Substitutions in a nanobody directed at a bacterial cofactor biosynthesis protein

The target was a bacterial dinitrogenase iron-molybdenum cofactor biosynthesis domain-containing protein.

Target sequence: MKIAITAETSQGLDSQVAQHFGHAPYFILVDIEDGAVTATRDIANPFAEAHQPGEIPEFIRQQNAEVMLSGGMGGRAIEFFTQAGIKTATGATGTVRESLEKYLGGTLVAAAPCAESVAHGHG

Starting nanobody, numbered sequentially along the chain: QVQLVESGGGLVQAGGSLRLSCAASGRSISDYPMGWFRQAPGKEREFVAAISKKGRLTYYADSVKGRFTISRDNAKNTVYLQMNSLKPEDTAVYYCAATILLPSYSSASYYDYWGQGTQVTVSS

A model of the two together, with the target as the first chain:
């Protein structure tokens, strides 16, 4: 599977997870097969300083990500990902590696797109 | 919370074979990529072999490639290391290790759970 994670730095799996999806300076794309990382790719966020609604989620969709992990994510982004068939999870902390371990181990669950879902406010 | 216990070590002549077992308890190993490491006296712990959760991917140190085979039986909650054509240089304590995610198969720092080790001694 291919998982995208928001990051504060470009240090692959050692990068700190970014807490604000819309302003994350980097995304780390991680290919995982059978619990093993088979590739990583660090990508600068082309919209980190300014973006229109949907630009960042569409950018992530174009990377063929199946899951989007972040510390926080706004409801519009979650709804976009849900409609695109991309799973989301919020509340990620620490390094990219640590967040992936929590997600794959089931302690970091997908965010719901409904009005009752709790997500950290940002675009 | 997963506990790992190695067995099957012992004394063997050069050219001989041994099969190591790593029995897990507390949790099913079906959720864990697994690895084998070894440490000779006075040396750093070194990577031997690793296997993905379902066994679709296997990795070996160059020094053991073609001689050693890692395998797993998730129904028995056990990982194996078949060691053939043993050399005196293979003499070490062998450790089984587990992690949820295998970001680098050769780095011990990415494995979260470790067994106590089993001694393998290869005589000339």
């Amino acid at each position: 599977m291919k998982i995208a994670i928001t990051a504060e730095t470009s240090q692959g799996l050692d990068s700190q997870v970014a807490q604000h999806f819309g302003h994350a300076p980097y995304f780390i794309l991680v290919d995982i097969e059978d619990g093993a990382v088979t590739a990583t790719r660090d990508i600068a966020n082309p919209f980190a300083e300014a973006h229109q609604p949907g630009e960042i989620p569409e950018f992530i969709r174009q990377q063929n990500a199946e899951v989007m992990l972040s510390g926080g994510m706004g409801g519009r982004a979650i709804e976009f990902f849900t409609q695109a068939g991309i799973k989301t999870a919020t509340g990620a902390t620490g390094t990219v590696r640590e967040s992936l371990e929590k997600y794959l181990g089931g302690t970091l669950v997908a965010a719901a797109p409904c009005a009752e879902s709790v997500a950290h406010g940002h675009g | 919370q997963v506990q790992l216990v190695e067995s099957g070590g012992g004394l063997v002549q050069a050219g001989g074979s041994l099969r190591l077992s790593c029995a897990a308890s507390g949790r099913s190993i079906s959720d864990y990529p697994m690895g084998w490491f070894r440490q000779a006296p006075g040396k750093e712990r070194e990577f031997v072999a690793a296997i993905s959760k379902k066994g679709r991917l296997t990795y070996y140190a160059d020094s053991v490639k073609g001689r050693f085979t890692i395998s797993r039986d998730n129904a028995k909650n056990t990982v194996y290391l078949q060691m053939n054509s043993l050399k005196p240089e293979d003499t070490a304590v062998y450790y089984c290790a587990a992690t949820i995610l295998l970001p680098s198969y050769s780095s011990a720092s990415y494995y979260d759970y470790w067994g106590q080790g089993t001694q393998v001694t290869v005589s000339s």

None of these binders was made or assayed, and all structures and binding effects are predictions.

In the first round, the S52N, L57A and Y59D variant showed greatly reduced predicted binding. In the binder's CDR2, S52 had hydrogen-bonded to target D34, L57 had rested against target E33, and Y59 had grazed target A36. The variant could not be placed reliably, leaving the cause unresolved, and the starting design remained the incumbent.

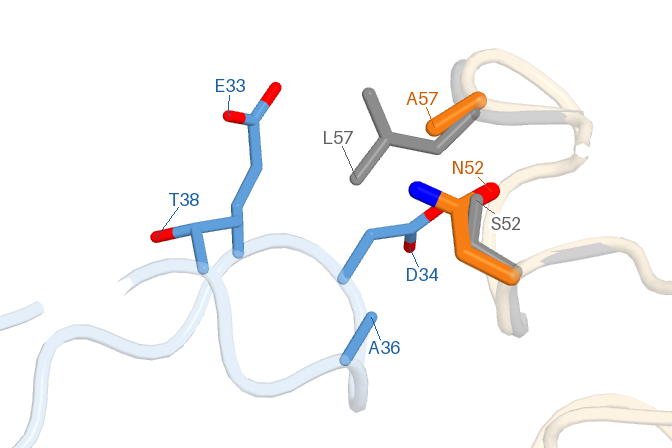
S52N and L57A are overlaid on the earlier pose near target E33, D34 and A36, with old side chains gray, new ones orange and target residues blue. Throughout, dashed lines are the polar contacts of just the one model drawn; the discussion ignores those that don't recur across predictions.

According to the model, the second round's P33N, K53R and T99V probably raised affinity. In CDR1, N33 kept proline's contact with target G35 and added a hydrogen bond to its backbone, which proline could not donate. R53 retained the backbone-to-backbone bond with target D34 but lost a second bond to it, while V99 in CDR3, like threonine, only brushed target E101. Binder L101 also gained contact with target R97. The N33 bond was a plausible, though not isolated, source of the gain, and all three substitutions were carried forward.

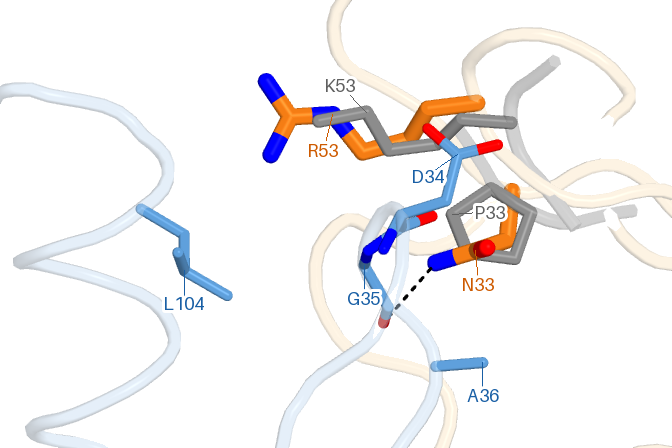
K53R and P33N are shown with target D34, G35 and A36.

For S52T and P103E, in the third round, the direction of predicted binding was upward. T52 preserved the hydroxyl group and the hydrogen bond to target D34. In CDR3, E103 lay against target L13 and R97 as proline had, but its carboxylate added a salt bridge to R97. This pairing may have outweighed two lost contacts, binder L101 with target L104 and binder Y110 with target R97. The variant became the incumbent.

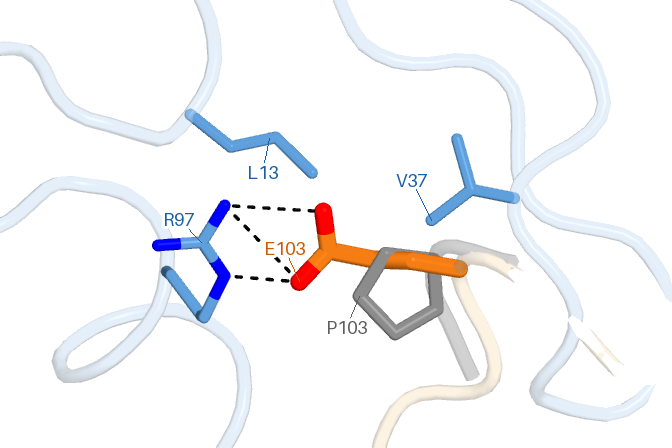
P103E is shown with target L13, V37 and R97.

With S28P, K54S and L57R in the fourth round, predicted binding went down sharply. Binder position 28 had no lasting target contact either way. S54 traded lysine's packing against target D34 for an extra hydrogen bond, and R57 lost contact with target E33. The backbone bonds from binder R53 and G55 to D34 also disappeared, as did the packing of binder N33 against target G35. One new bond apparently could not compensate for this wider loosening, and the incumbent stood.

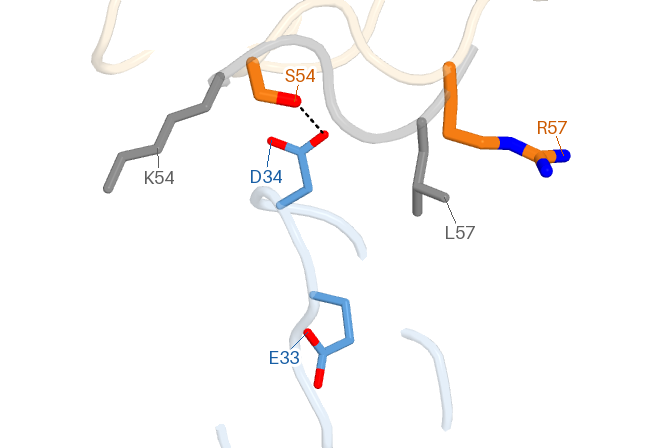
K54S and L57R are shown with target E33 and D34.

In the fifth round's R27S, R53Y and L101N variant, the modelled hold on the target was far weaker. Binder R27 had bonded to the backbone of target G105, and R53 had lain against target D34 and G35. Binder L101 had nestled among target I32, V37, R97, L100 and E101, a largely hydrocarbon surface likely to suit a polar amide poorly. No dependable pose emerged to test this reading, and the variant was dropped.

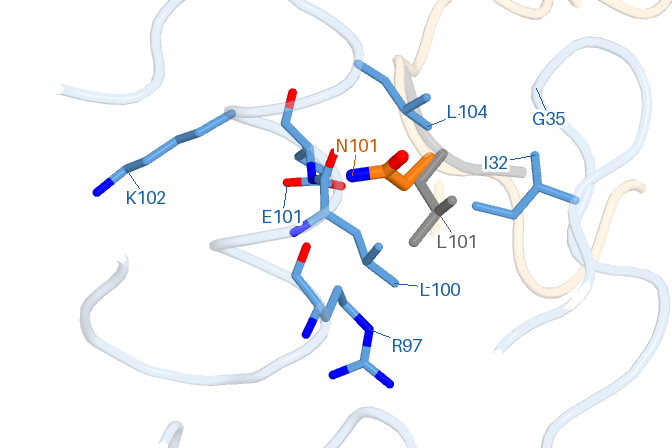
L101N is overlaid on the earlier pose among target I32, R97, L100 and E101.

The sixth round evaluated R56K and L57R, and the resulting binder was predicted to be about as tight as the incumbent. K56 reproduced arginine's contacts with target D34, including a hydrogen bond made through the binder's backbone. R57 replaced leucine's packing with a salt bridge to target E33. Such bridges can contribute little when exposed to water, which may explain the outcome. Neither substitution was adopted.

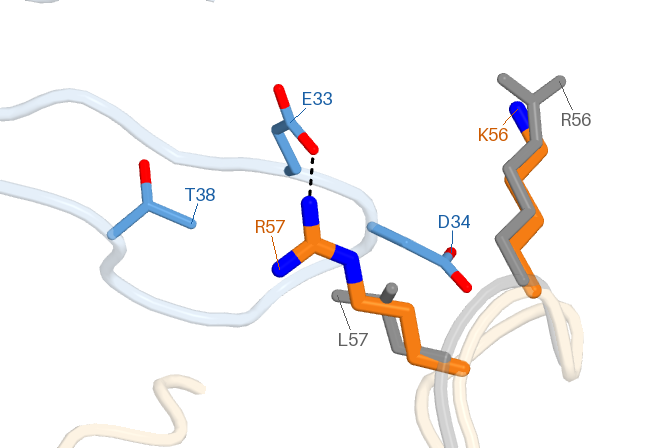
L57R and R56K are shown with target E33 and D34.

The seventh round's T52V, V99M and I100D variant showed much lower predicted binding and was discarded. Valine lacked the hydroxyl available for bonding to target D34, and methionine enlarged a position that had only skimmed target E101. Aspartate put a negative charge where binder I100 had met target E101, L104 and G105. Repulsion from E101 was plausible, but the binder's placement was too uncertain to confirm it.

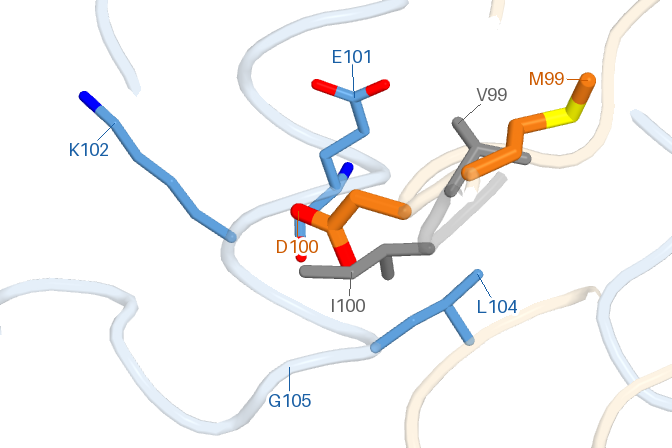
I100D and V99M are overlaid on the earlier pose near target E101, L104 and G105.

In the eighth round, the model indicated that L57A and L102I probably lowered affinity by a wide margin. A57 gave up target E33 and only grazed D34. In CDR3, I102 kept leucine's backbone bonds to target G35 and V37 and its contact with A36, while binder E103 gained contact with V37. However, binder G55 lost its bond to D34, and R53 exchanged its backbone-to-backbone bond for another link to that residue. CDR2 appeared to have shifted unfavorably, and the incumbent was retained.

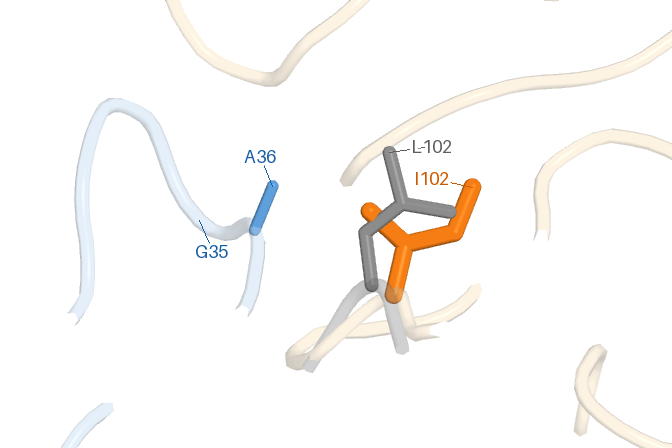
L102I is shown with target G35 and A36.

For the ninth round's T52K, L57Y and L101Y, predicted binding pointed steeply downward. All three introduced larger side chains, beside target D34, beside target E33 and in the patch around target V37 and L100, respectively. Crowding may have resulted, although no trustworthy pose was obtained. The variant was set aside.

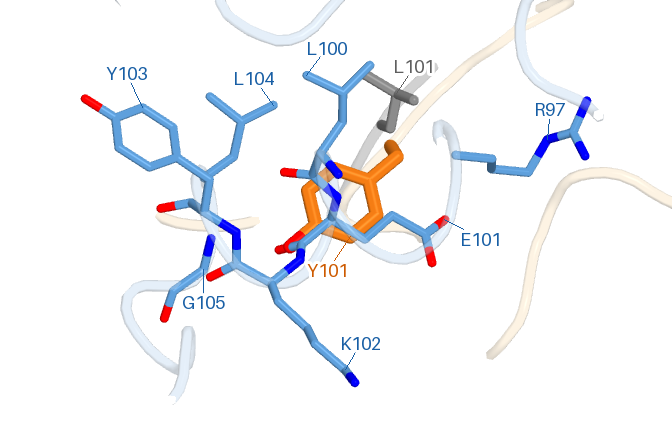
L101Y is overlaid on the earlier pose near target R97, L100, E101 and L104.

Under N33D, K54R and L101S in the tenth round, expected binding fell far below the incumbent's. Aspartate lacked the amide donor with which binder N33 could bond to target G35, and serine removed most of the nonpolar bulk of binder L101. K54R, beside target D34, conserved the charge. The first two seemed likelier causes, but the complex could not be modelled with confidence, and nothing was kept.

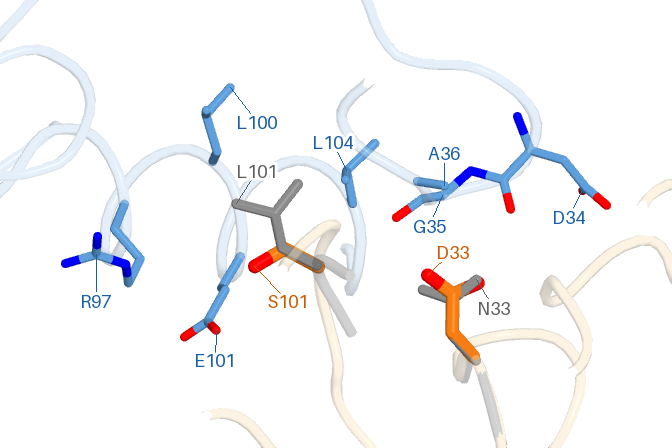
L101S and N33D are overlaid on the earlier pose near target D34, G35, L100 and E101.

In the eleventh round's R53N, G55H and L57E variant, the predicted grip on the target was much weaker. Binder R53 and G55 had both bonded to target D34 through their backbones. The substitutions removed a positive charge, replaced a flexible glycine and brought an acid next to target E33. Any of these might have unsettled CDR2, but no reliable arrangement was found to distinguish them. The incumbent stayed.

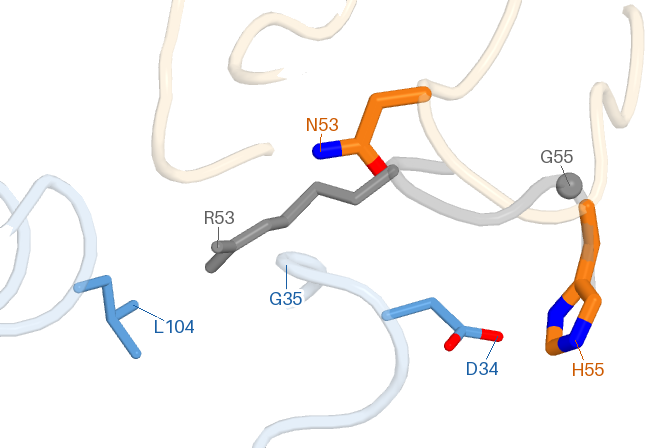
R53N and G55H are shown with target D34 and G35.

The twelfth round examined V99Y and L101F, giving a binder predicted to be far looser than the incumbent, which was kept. Its position on the target was uncertain. Phenylalanine preserved the hydrophobicity of binder L101, so shape may also have mattered in that patch, although the bulky tyrosine near target E101 could equally have been responsible.

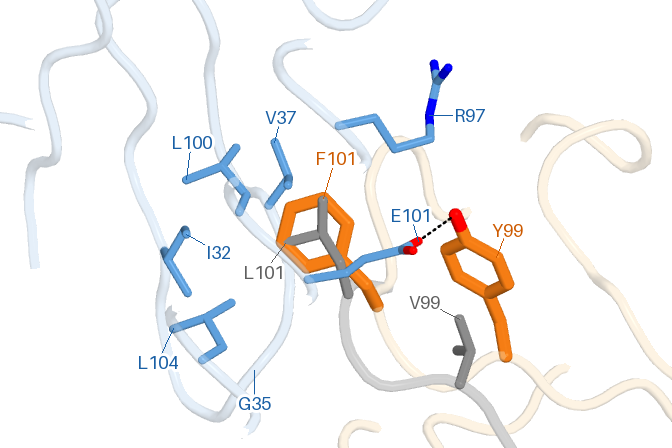
L101F and V99Y are shown with target I32, V37, L100 and E101.

The thirteenth round's T52S and L102I variant showed reduced predicted binding and was not retained. S52 still bonded to target D34, and I102 kept the backbone bonds to target G35 and V37. Binder E103 lost its packing against target R97 and met V37 instead, while binder Y105 reached target A36. The V37 contact had also appeared in the eighth round, suggesting that isoleucine, branched close to the backbone, nudged CDR3 into a less favorable position.

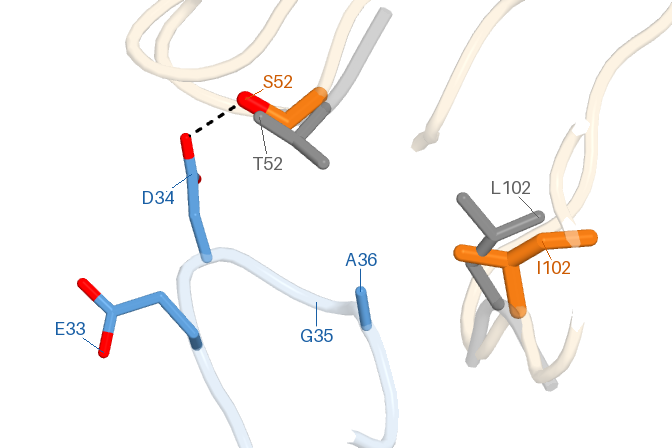
L102I and T52S are shown with target D34, G35 and A36.

By the model's estimate, T52K and R53Y in the fourteenth round probably lowered affinity substantially, and both were rejected. No credible pose was produced. Lysine might have been expected to complement target D34, but binder position 52 had so far bonded to it with small hydroxyl side chains. Lysine's length, or the neighboring tyrosine ring, may have disrupted that close fit.

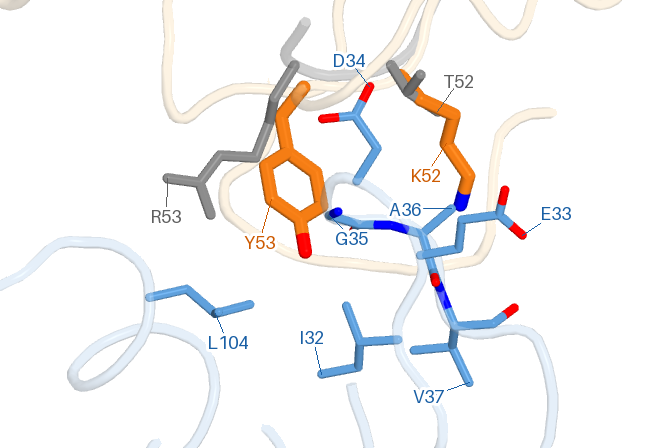
R53Y and T52K are overlaid on the earlier pose near target E33, D34 and G35.

For R27K and L57N, in the fifteenth round, predicted binding moved in neither direction appreciably. K27 lost arginine's bond to target G105, N57 left target E33 for a glancing contact with D34, and binder G55 lost its bond to D34. These contacts therefore seemed individually dispensable, and the incumbent was left in place.

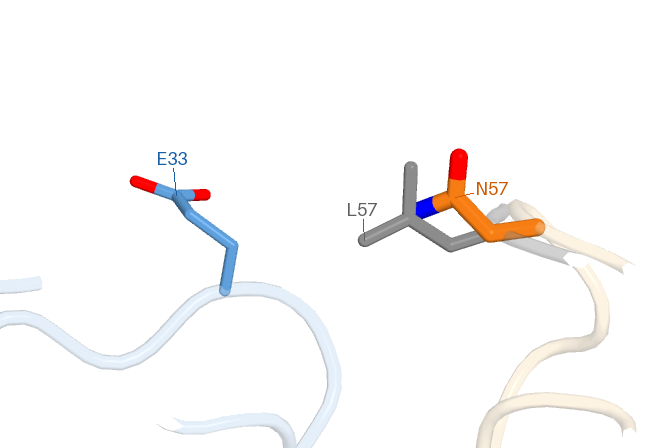
L57N is shown with target E33.

With D31I, L57R and S107D in the sixteenth round, predicted binding went up. In CDR1, I31 made only slight contact with target L104 and G105, as aspartate had. R57 lay against target E33 without a salt bridge, and position 107 in CDR3 had no persistent target contact before or after. The contacts did not explain the gain, and L57R had also appeared in neutral and much poorer variants. All three substitutions were carried forward.

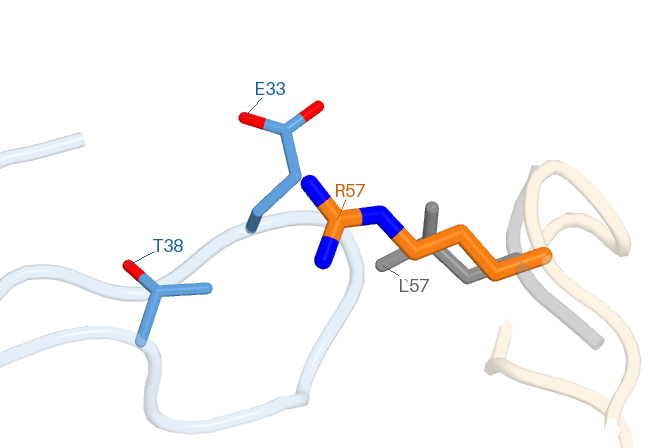
L57R is shown with target E33 and T38.

This variant, carrying D31I, P33N, S52T, K53R, L57R, T99V, P103E and S107D, was the best overall. It was predicted to bind far better than the starting design, with moderate confidence in the interface.

Final sequence: QVQLVESGGGLVQAGGSLRLSCAASGRSISIYNMGWFRQAPGKEREFVAAITRKGRRTYYADSVKGRFTISRDNAKNTVYLQMNSLKPEDTAVYYCAAVILLESYSDASYYDYWGQGTQVTVSS

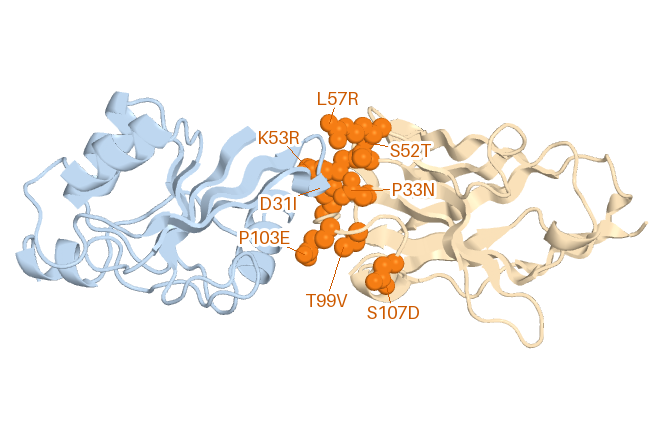
The final complex is shown with the target pale blue, the binder pale orange and the side chains that differ from the start as orange spheres.

Overall, the predictions favored a binder that gripped target residues 33 to 37 from two sides. CDR2 surrounded target D34 with a small hydroxyl side chain at position 52, preferably threonine, and backbone bonds from residues 53 to 56. Binder L102 paired with the backbone of target G35 and V37, and an amide at binder position 33 added a bond to G35. Favored designs also kept aliphatic I100 against target E101 and L104, kept L101 in the patch formed by target I32, V37 and L100, and placed a glutamate at 103 opposite target R97. Binder positions 27, 56 and 57 tolerated some variation.

Although no substitution was tried alone, the predictions argued against polar or aromatic replacements for binder L101, isoleucine at 102, asparagine, valine or lysine at 52, tyrosine at 53, and acidic residues beside target E33 or E101.